A nanobody against a KTSC domain-containing protein from Hyphomicrobiales

Target sequence: MHMKPVKSSMISQVGYDAAKKVLHVHFPSGAQYEYHEVEPETHLALISAKSIGQHFIKHVRGVFKHRQIEATK

Starting nanobody: QVQLVESGGGLVQAGGSLRLSCAASGITVSNYWMAWYRQDPGKQRALVARIYRSGSTHYDDSVKGRFTISRDNAKNTVHLQMNSLKPEDTAVYYCNAEDVSTEEDYWGQGTQVTVSS

Folding the sequences together gives this model.
Amino acid sequence: MHMKPVKSSMISQVGYDAAKKVLHVHFPSGAQYEYHEVEPETHLALISAKSIGQHFIKHVRGVFKHRQIEATK
Amino acid sequence: QVQLVESGGGLVQAGGSLRLSCAASGITVSNYWMAWYRQDPGKQRALVARIYRSGSTHYDDSVKGRFTISRDNAKNTVHLQMNSLKPEDTAVYYCNAEDVSTEEDYWGQGTQVTVSS
């Protein structure tokens, strides 16, 4: 899975596994989350949003089942 | 001018069913993220179900297996089939359309659903 930096004060990197429909989100704090059952359309909308952080809050956080991954420091 | 008009709400006994409808004008429902939200008094609106442009759906965990969102492109309507209703489903239900590219939201006026025990 390939993480890519994004321009946002809220999240630092985003990755997407289309085969598993898992969205990976890394935060500036070092926290890492997986969001499950995320369709490709949702991933595309997030990375194309005017404000990636605001889109994440509105349409991803609290919407999809998630799991925190142990951060690598 | 965009208009969303909900209908189908009402009073129903627990275990019963209701079918909500949202008639849209000024937009084509297949081009928007269409959703149903519900609101308890004094709380913010909460997502119940969404149908994406692709036809894929998402449901809040509290309604999975009981509610079904669907879209009728020919009639330009969206529906929420609500089965096995519980008193905690009592709320005002709102139809929502979001333009993904501009992130503008459109809202209906809401329809009351009341589930008696």

No binder here has been made or tested: structures and binding effects alike are computed. Numbering is sequential along each chain, not by an antibody scheme.

The nanobody starts with Trp33 of CDR1 against the target's Glu41, Thr42, Ala45, His55 and His59. CDR2 meets target Glu39, Glu41, Val63 and Phe64, while CDR3 reaches Ala45, Lys58 and His59. In the framework, Leu47 touches target Val63 and Lys64 pairs with target Glu37. Each candidate mutates the working design, the best nanobody so far, and is compared with it.

Might p.Arg53Tyr with p.Glu98Gln be expected to bind more poorly, given that Arg53 forms a salt bridge with target Glu41, and Glu98 pairs with target Lys58 and hydrogen-bonds to His59? Yes, far poorer binding is predicted. No reliable pose emerges, perhaps because both charge pairs go at once.

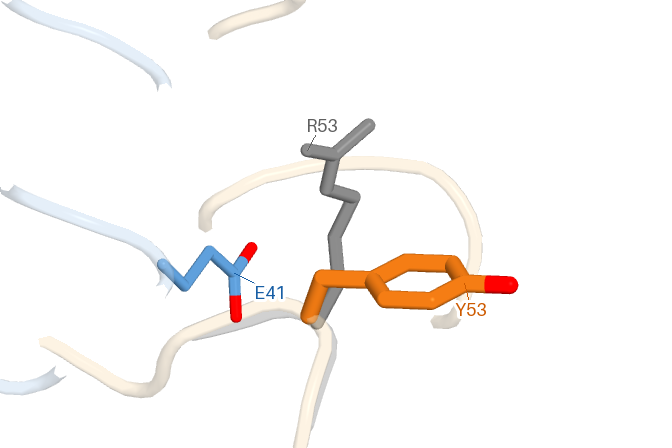
p.Arg53Tyr overlaid on the earlier pose near target Glu41, with old side chains gray, new ones orange and target residues blue. In every panel, a dashed line is a polar contact in that particular model; the text goes by what most predictions agree on, which may be fewer bonds.

Can I order p.Glu98Leu with p.Glu103Asp without losing predicted binding? In CDR3, Glu98 holds target Lys58 and His59, and Glu103 grazes Ala49, Lys50, His55 and Lys58. Yes, predicted binding holds steady. Leu98 rests on target His59 and Asp103 hydrogen-bonds to it, possibly offsetting the loss of the salt bridges from binder Glu98 and Asp105 to Lys58. The working design stays.

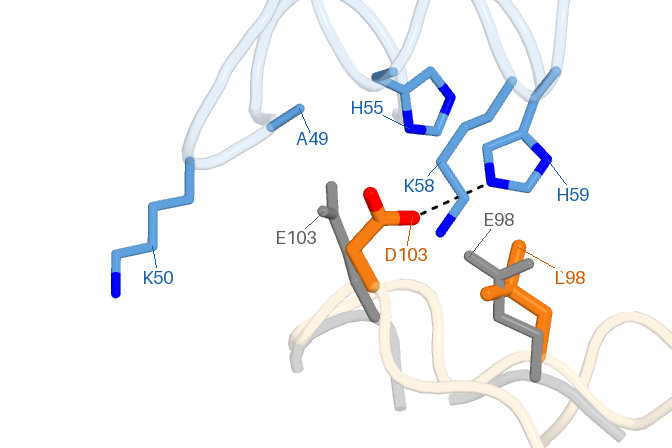
p.Glu98Leu and p.Glu103Asp with target Ala49, Lys50, His55, Lys58 and His59.

Is p.Arg50Ala with p.Thr102Gln an order I'd regret, when Arg50 in CDR2 only brushes target His59 and Thr102 in CDR3 only brushes target Lys50? Probably; predicted binding gets much worse. The placement becomes uncertain, which such faint contacts do not explain.

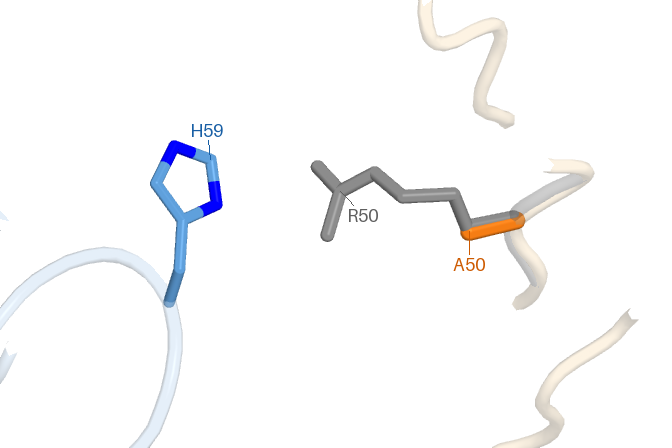
p.Arg50Ala overlaid on the earlier pose near target His59.

Will p.His58Tyr with p.Glu98Leu strengthen predicted binding? His58 in CDR2 lies against target Val63 and Phe64 and hydrogen-bonds to Val63's backbone; Glu98 holds target Lys58 and His59. No, it weakens, leaving no dependable pose. Leu98 was tolerated earlier with a different partner, so suspicion falls on the longer tyrosine, without proof.

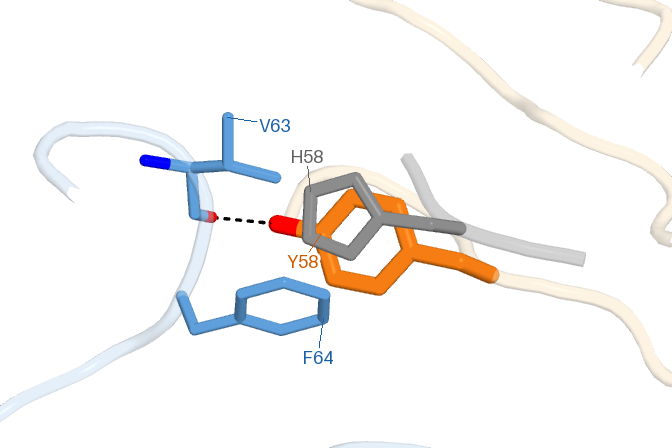
p.His58Tyr with target Val63 and Phe64.

Might p.Arg50Tyr with p.Ser56Leu be expected to weaken binding, where Arg50 skims target His59 and Ser56, also in CDR2, sits against target Glu39? Yes, much weaker binding is expected. The complex is poorly defined; leucine may suit an acidic neighbor badly, or the arginine may matter more than it appears to.

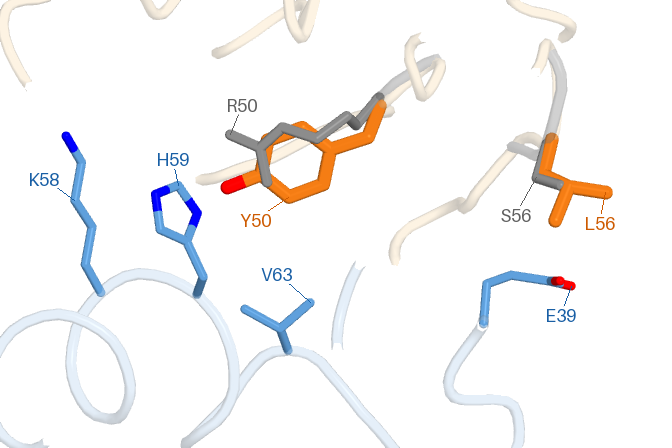
p.Arg50Tyr and p.Ser56Leu overlaid on the earlier pose near target Glu39, Lys58, His59 and Val63.

Can I order p.Ser54Leu with p.Glu98Gln and keep predicted binding, given that Ser54 in CDR2 hydrogen-bonds to target Glu41 through backbone and side chain, and Glu98 pairs with target Lys58? No, binding likely drops. No trustworthy pose results. Leucine has no hydroxyl to offer the carboxylate and glutamine has no charge, so either could contribute.

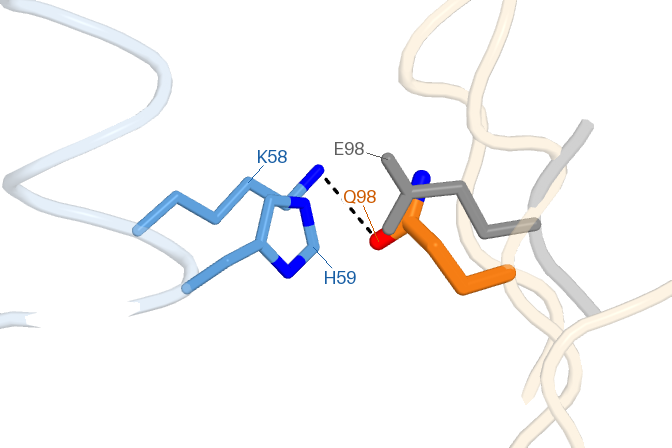
p.Glu98Gln with target Lys58 and His59.

Would I regret p.Val100Phe with p.Glu103Leu, where Val100 in CDR3 packs against target Ala45 and Glu103 lightly touches Ala49, Lys50, His55 and Lys58? Probably; predicted binding gets worse. The pose is unsettled, and the extra hydrophobic bulk may fit poorly beside the target's helix.

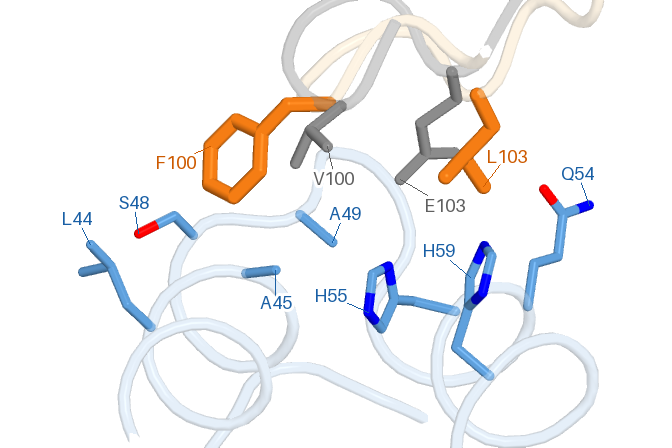
p.Val100Phe and p.Glu103Leu with target residues including Ala45, Ala49 and His55.

Will p.Tyr32Asn with p.Glu98Phe let the binder engage more strongly in the model? Tyr32 in CDR1 has no lasting target contact, while Glu98 holds target Lys58 and His59. Yes, stronger binding is predicted, and this becomes the working design. Phe98 gives up the salt bridge and packs against target His55 and His59, while Asn32 makes no steady contact. An aromatic ring plausibly suits the histidine rings, though neither mutation is tried alone.

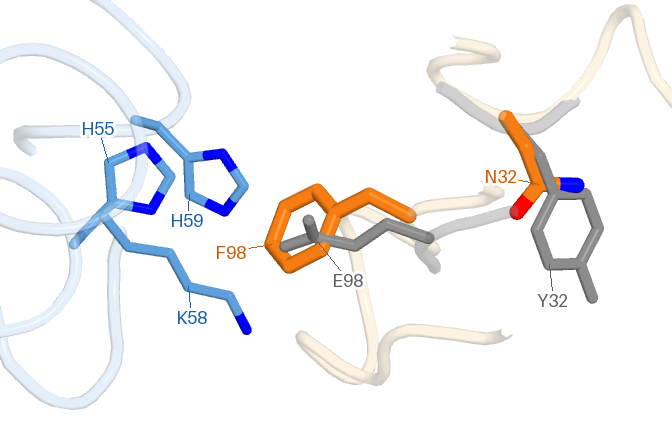
p.Tyr32Asn and p.Glu98Phe with target His55, Lys58 and His59.

Might p.Trp33Leu with p.Ser54Asn be expected to bind more poorly? Trp33 hydrogen-bonds to target Glu41 and covers Thr42, Ala45, His55 and His59, and Ser54's backbone also bonds to Glu41. Yes, far poorer binding is expected. No clear pose remains, possibly because leucine cannot replace the broad indole ring.

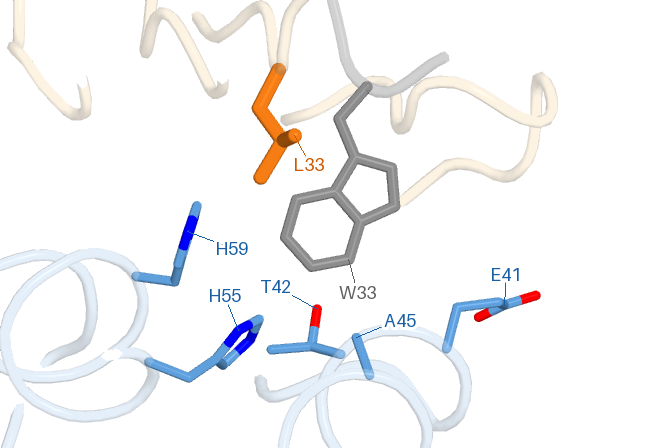
p.Trp33Leu with target Glu41, Thr42, Ala45, His55 and His59.

Can I order p.Arg50Asn with p.Glu103Asp without a predicted loss, when Arg50 grazes target His59 and Glu103 now lies on target Ala49 and Lys50, bonding to the latter's backbone? No, binding likely drops sharply, with no reliable pose. Asp103 was tolerated in another setting, whereas every Arg50 replacement accompanies a steep fall, so the arginine may support the binding surface indirectly.

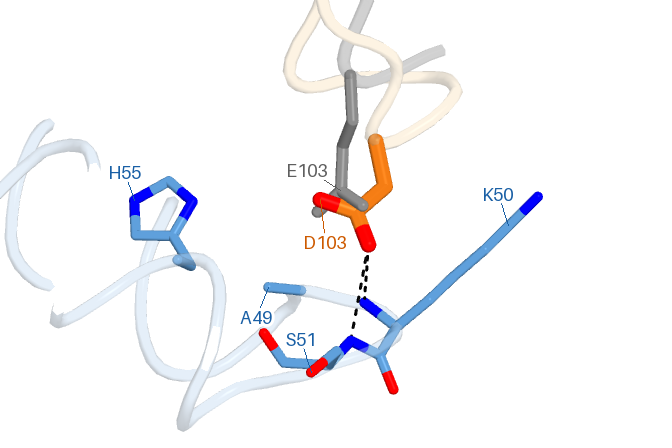
p.Glu103Asp with target Ala49, Lys50, Ser51 and His55.

Is p.Tyr52Val with p.Phe98Leu something I'd regret, given that Tyr52 in CDR2 skims target Glu41, Thr42 and Phe64, and Phe98 rests on His55 and His59? Probably; predicted binding gets much worse. Val52 packs against target Glu41, but Leu98 keeps only His59, and binder Glu103 stops packing against target Lys50. Trading two rings for smaller side chains may leave the interface underfilled.

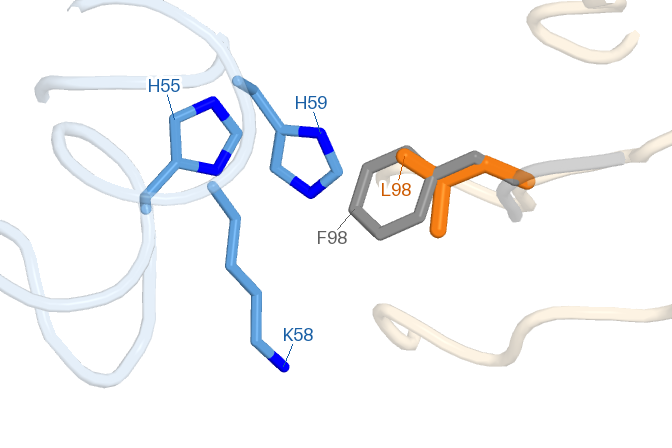
p.Phe98Leu with target His55, Lys58 and His59.

Will p.His58Leu with p.Phe98Tyr strengthen predicted binding, where His58 holds target Val63 and Phe64, and Phe98 covers His55 and His59? No, it stays about the same, and the working design is kept. Leu58 retains target Phe64 and Tyr98 retains His59, while binder Leu47 loses Val63. The remaining packing may be enough to make the bond to Val63's backbone dispensable.

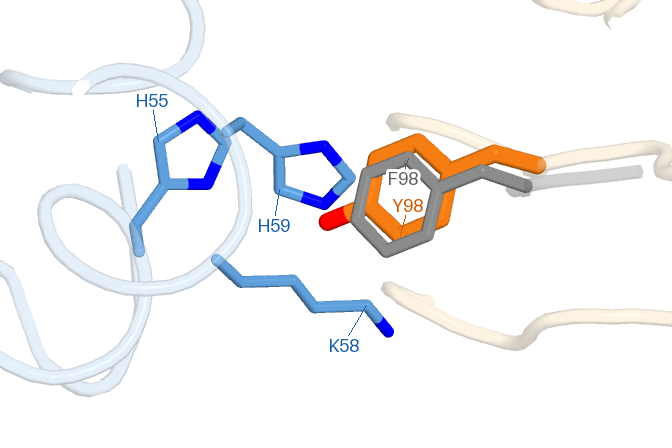
p.Phe98Tyr with target His55, Lys58 and His59.

Might p.Arg53His with p.Glu103Ser be expected to bind more poorly, given Arg53's salt bridge and backbone bond to target Glu41, and Glu103's hold on target Ala49 and Lys50? No; it should bind better, and becomes the working design. His53 only grazes target Glu41, and Ser103 only grazes Lys58. Binder Trp33 loses its hydrogen bond to Glu41 and its contact with His59, and Ser54 loses its backbone bond. However, binder Tyr52 now packs against target Glu39 and hydrogen-bonds to Glu39 and Thr42. The gain may come from this reseating of CDR2, which cannot be assigned to either mutation.

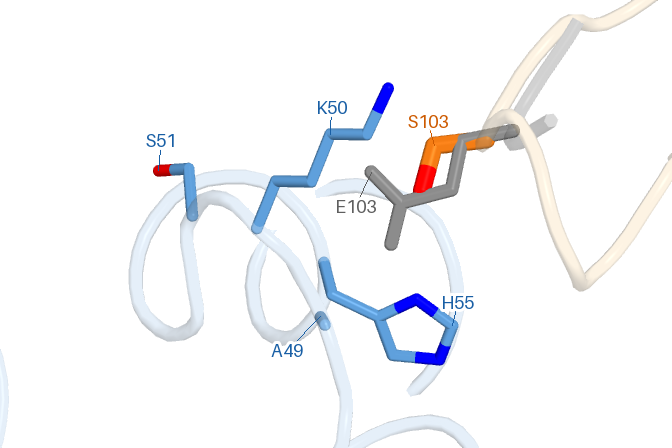
p.Glu103Ser with target Ala49, Lys50, Ser51 and His55.

Can I order p.Phe98Leu with p.Asp105Pro and keep predicted binding, when Phe98 lies on target His55 and His59, and Asp105 in CDR3 pairs with target Lys58? No, binding likely falls steeply. The placement is uncertain; a ring and a charge are both gone, and proline may distort the loop.

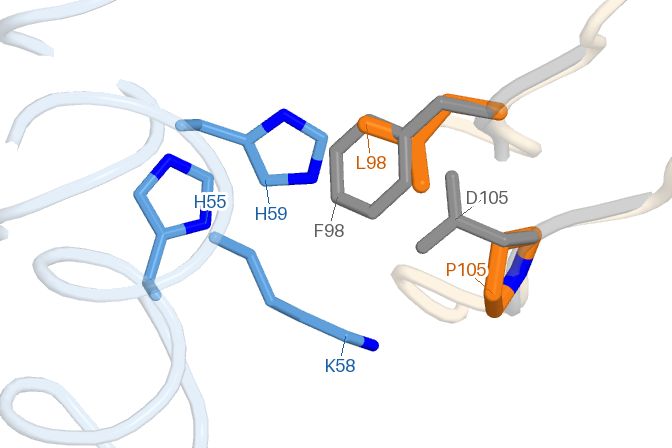
p.Phe98Leu and p.Asp105Pro overlaid on the earlier pose near target His55, Lys58 and His59.

Would I regret p.Trp33Tyr with p.Tyr52Thr? Trp33 packs against target Glu41, Thr42 and Ala45, while Tyr52 lies on Glu39 and Glu41 and bonds to Glu39 and Thr42. Probably; predicted binding gets far worse, with no dependable pose. Tyrosine covers less than tryptophan, and threonine's hydroxyl probably falls short of where Tyr52's reached.

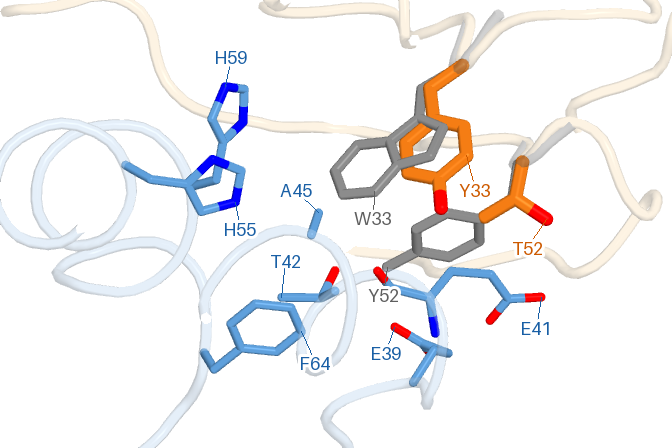
p.Trp33Tyr and p.Tyr52Thr overlaid on the earlier pose near target residues including Glu39, Glu41, Thr42 and Ala45.

Will p.Ser54Thr with p.Ser101Arg strengthen predicted binding, where Ser54 hydrogen-bonds to target Glu41 and Ser101 in CDR3 has no steady contact? Yes, it strengthens, and both mutations enter the working design. Thr54 keeps the bond and also packs against Glu41, plausibly through its extra methyl group. Arg101 finds no lasting partner, though its charge could help at a distance.

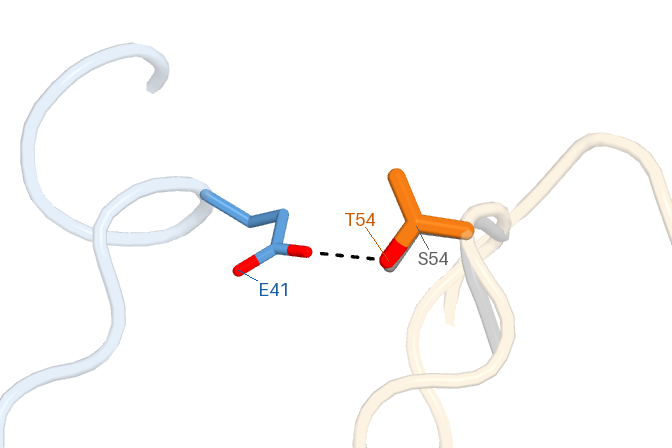
p.Ser54Thr with target Glu41.

Might p.Trp33Val with p.Thr57Lys be expected to bind more poorly, given that Trp33 covers target Glu41, Thr42 and Ala45, and Thr57 in CDR2 brushes Glu39? Yes, much poorer binding is expected. No convincing pose emerges. Like leucine and tyrosine before it, valine may be too small for position 33.

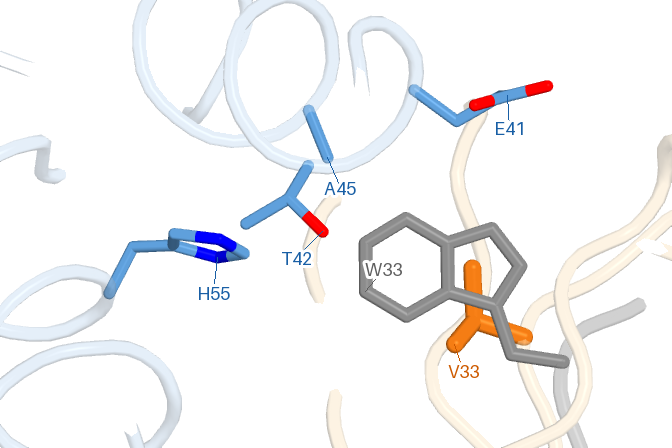
p.Trp33Val with target Glu41, Thr42, Ala45 and His55.

Can I order p.Tyr52Lys with p.Phe98Asp without losing predicted binding, when Tyr52 engages target Glu39, Glu41 and Thr42, and Phe98 rests on His55 and His59? No, binding likely drops sharply. The pose is unresolved. The new charges complement nearby target side chains, but seem unable to substitute for ring packing.

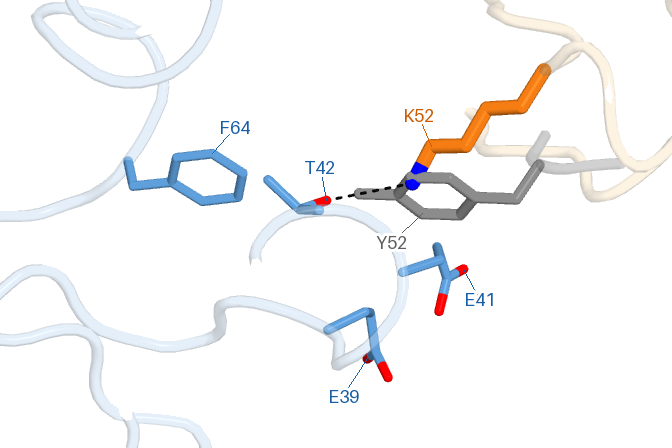
p.Tyr52Lys with target Glu39, Glu41, Thr42 and Phe64.

Is p.Ser56Val with p.His58Gln an order I'd regret? Ser56 now hydrogen-bonds to target Glu41, and His58 lies against target Glu37, Glu39 and Phe64, bonding to Glu39 and Glu37's backbone. Probably; predicted binding gets far worse, with no reliable pose. Valine removes a hydroxyl, and glutamine may pack less well than histidine or the earlier leucine.

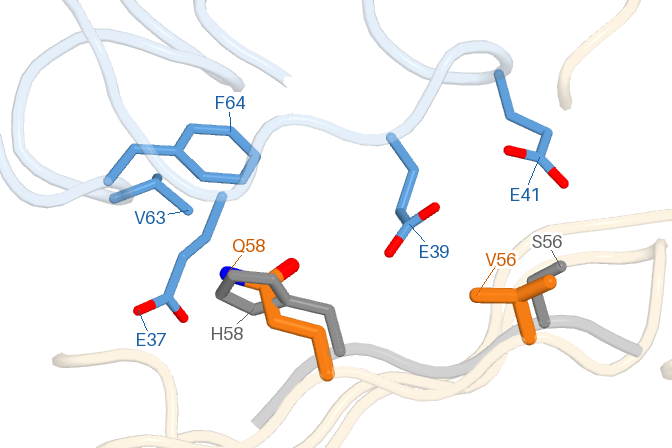
p.Ser56Val and p.His58Gln with target Glu37, Glu39, Glu41, Val63 and Phe64.

The best design overall carries p.Tyr32Asn, p.Arg53His, p.Ser54Thr, p.Glu98Phe, p.Ser101Arg and p.Glu103Ser. It is predicted to bind far better than the starting nanobody, with moderate confidence in its interface.

Final nanobody: QVQLVESGGGLVQAGGSLRLSCAASGITVSNNWMAWYRQDPGKQRALVARIYHTGSTHYDDSVKGRFTISRDNAKNTVHLQMNSLKPEDTAVYYCNAFDVRTSEDYWGQGTQVTVSS

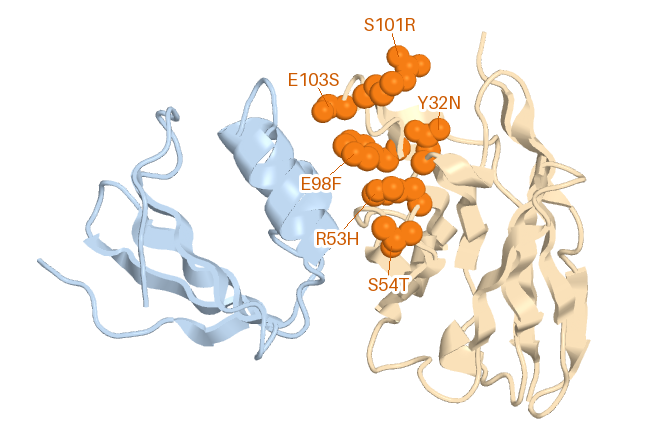
The whole final complex, with the target pale blue, the binder pale orange and side chains that differ from the start as orange spheres.

For this target, the predictions favor aromatic packing alongside neutral hydrogen-bond donors, although paired mutations make each position's role an inference. The binder's Trp33 supplies a broad ring over target Glu41, Thr42 and Ala45, and Tyr52 reaches Glu39 and Thr42. Target Glu41 takes hydrogen bonds from small hydroxyl side chains, the binder's Thr54 and Ser56, with His53 packed beside it. Binder His58 meets target Glu37, Glu39 and Phe64, though leucine was tolerated earlier.

At binder position 98, the predictions favor phenylalanine against target His55 and His59, with tyrosine tolerated and Asp105 bonding to His59. At the edge, binder Leu47 touches target Val63, while binder Asp61 and Lys64 pair with target Lys65 and Glu37 respectively.

The predictions argue against shrinking the binder's Trp33 or Tyr52, replacing the hydroxyls at 54 and 56 with hydrophobic groups, or changing Arg50 despite its faint contact. They do not require keeping every salt bridge: those from the starting Arg53 and Glu98 are both absent from the best design.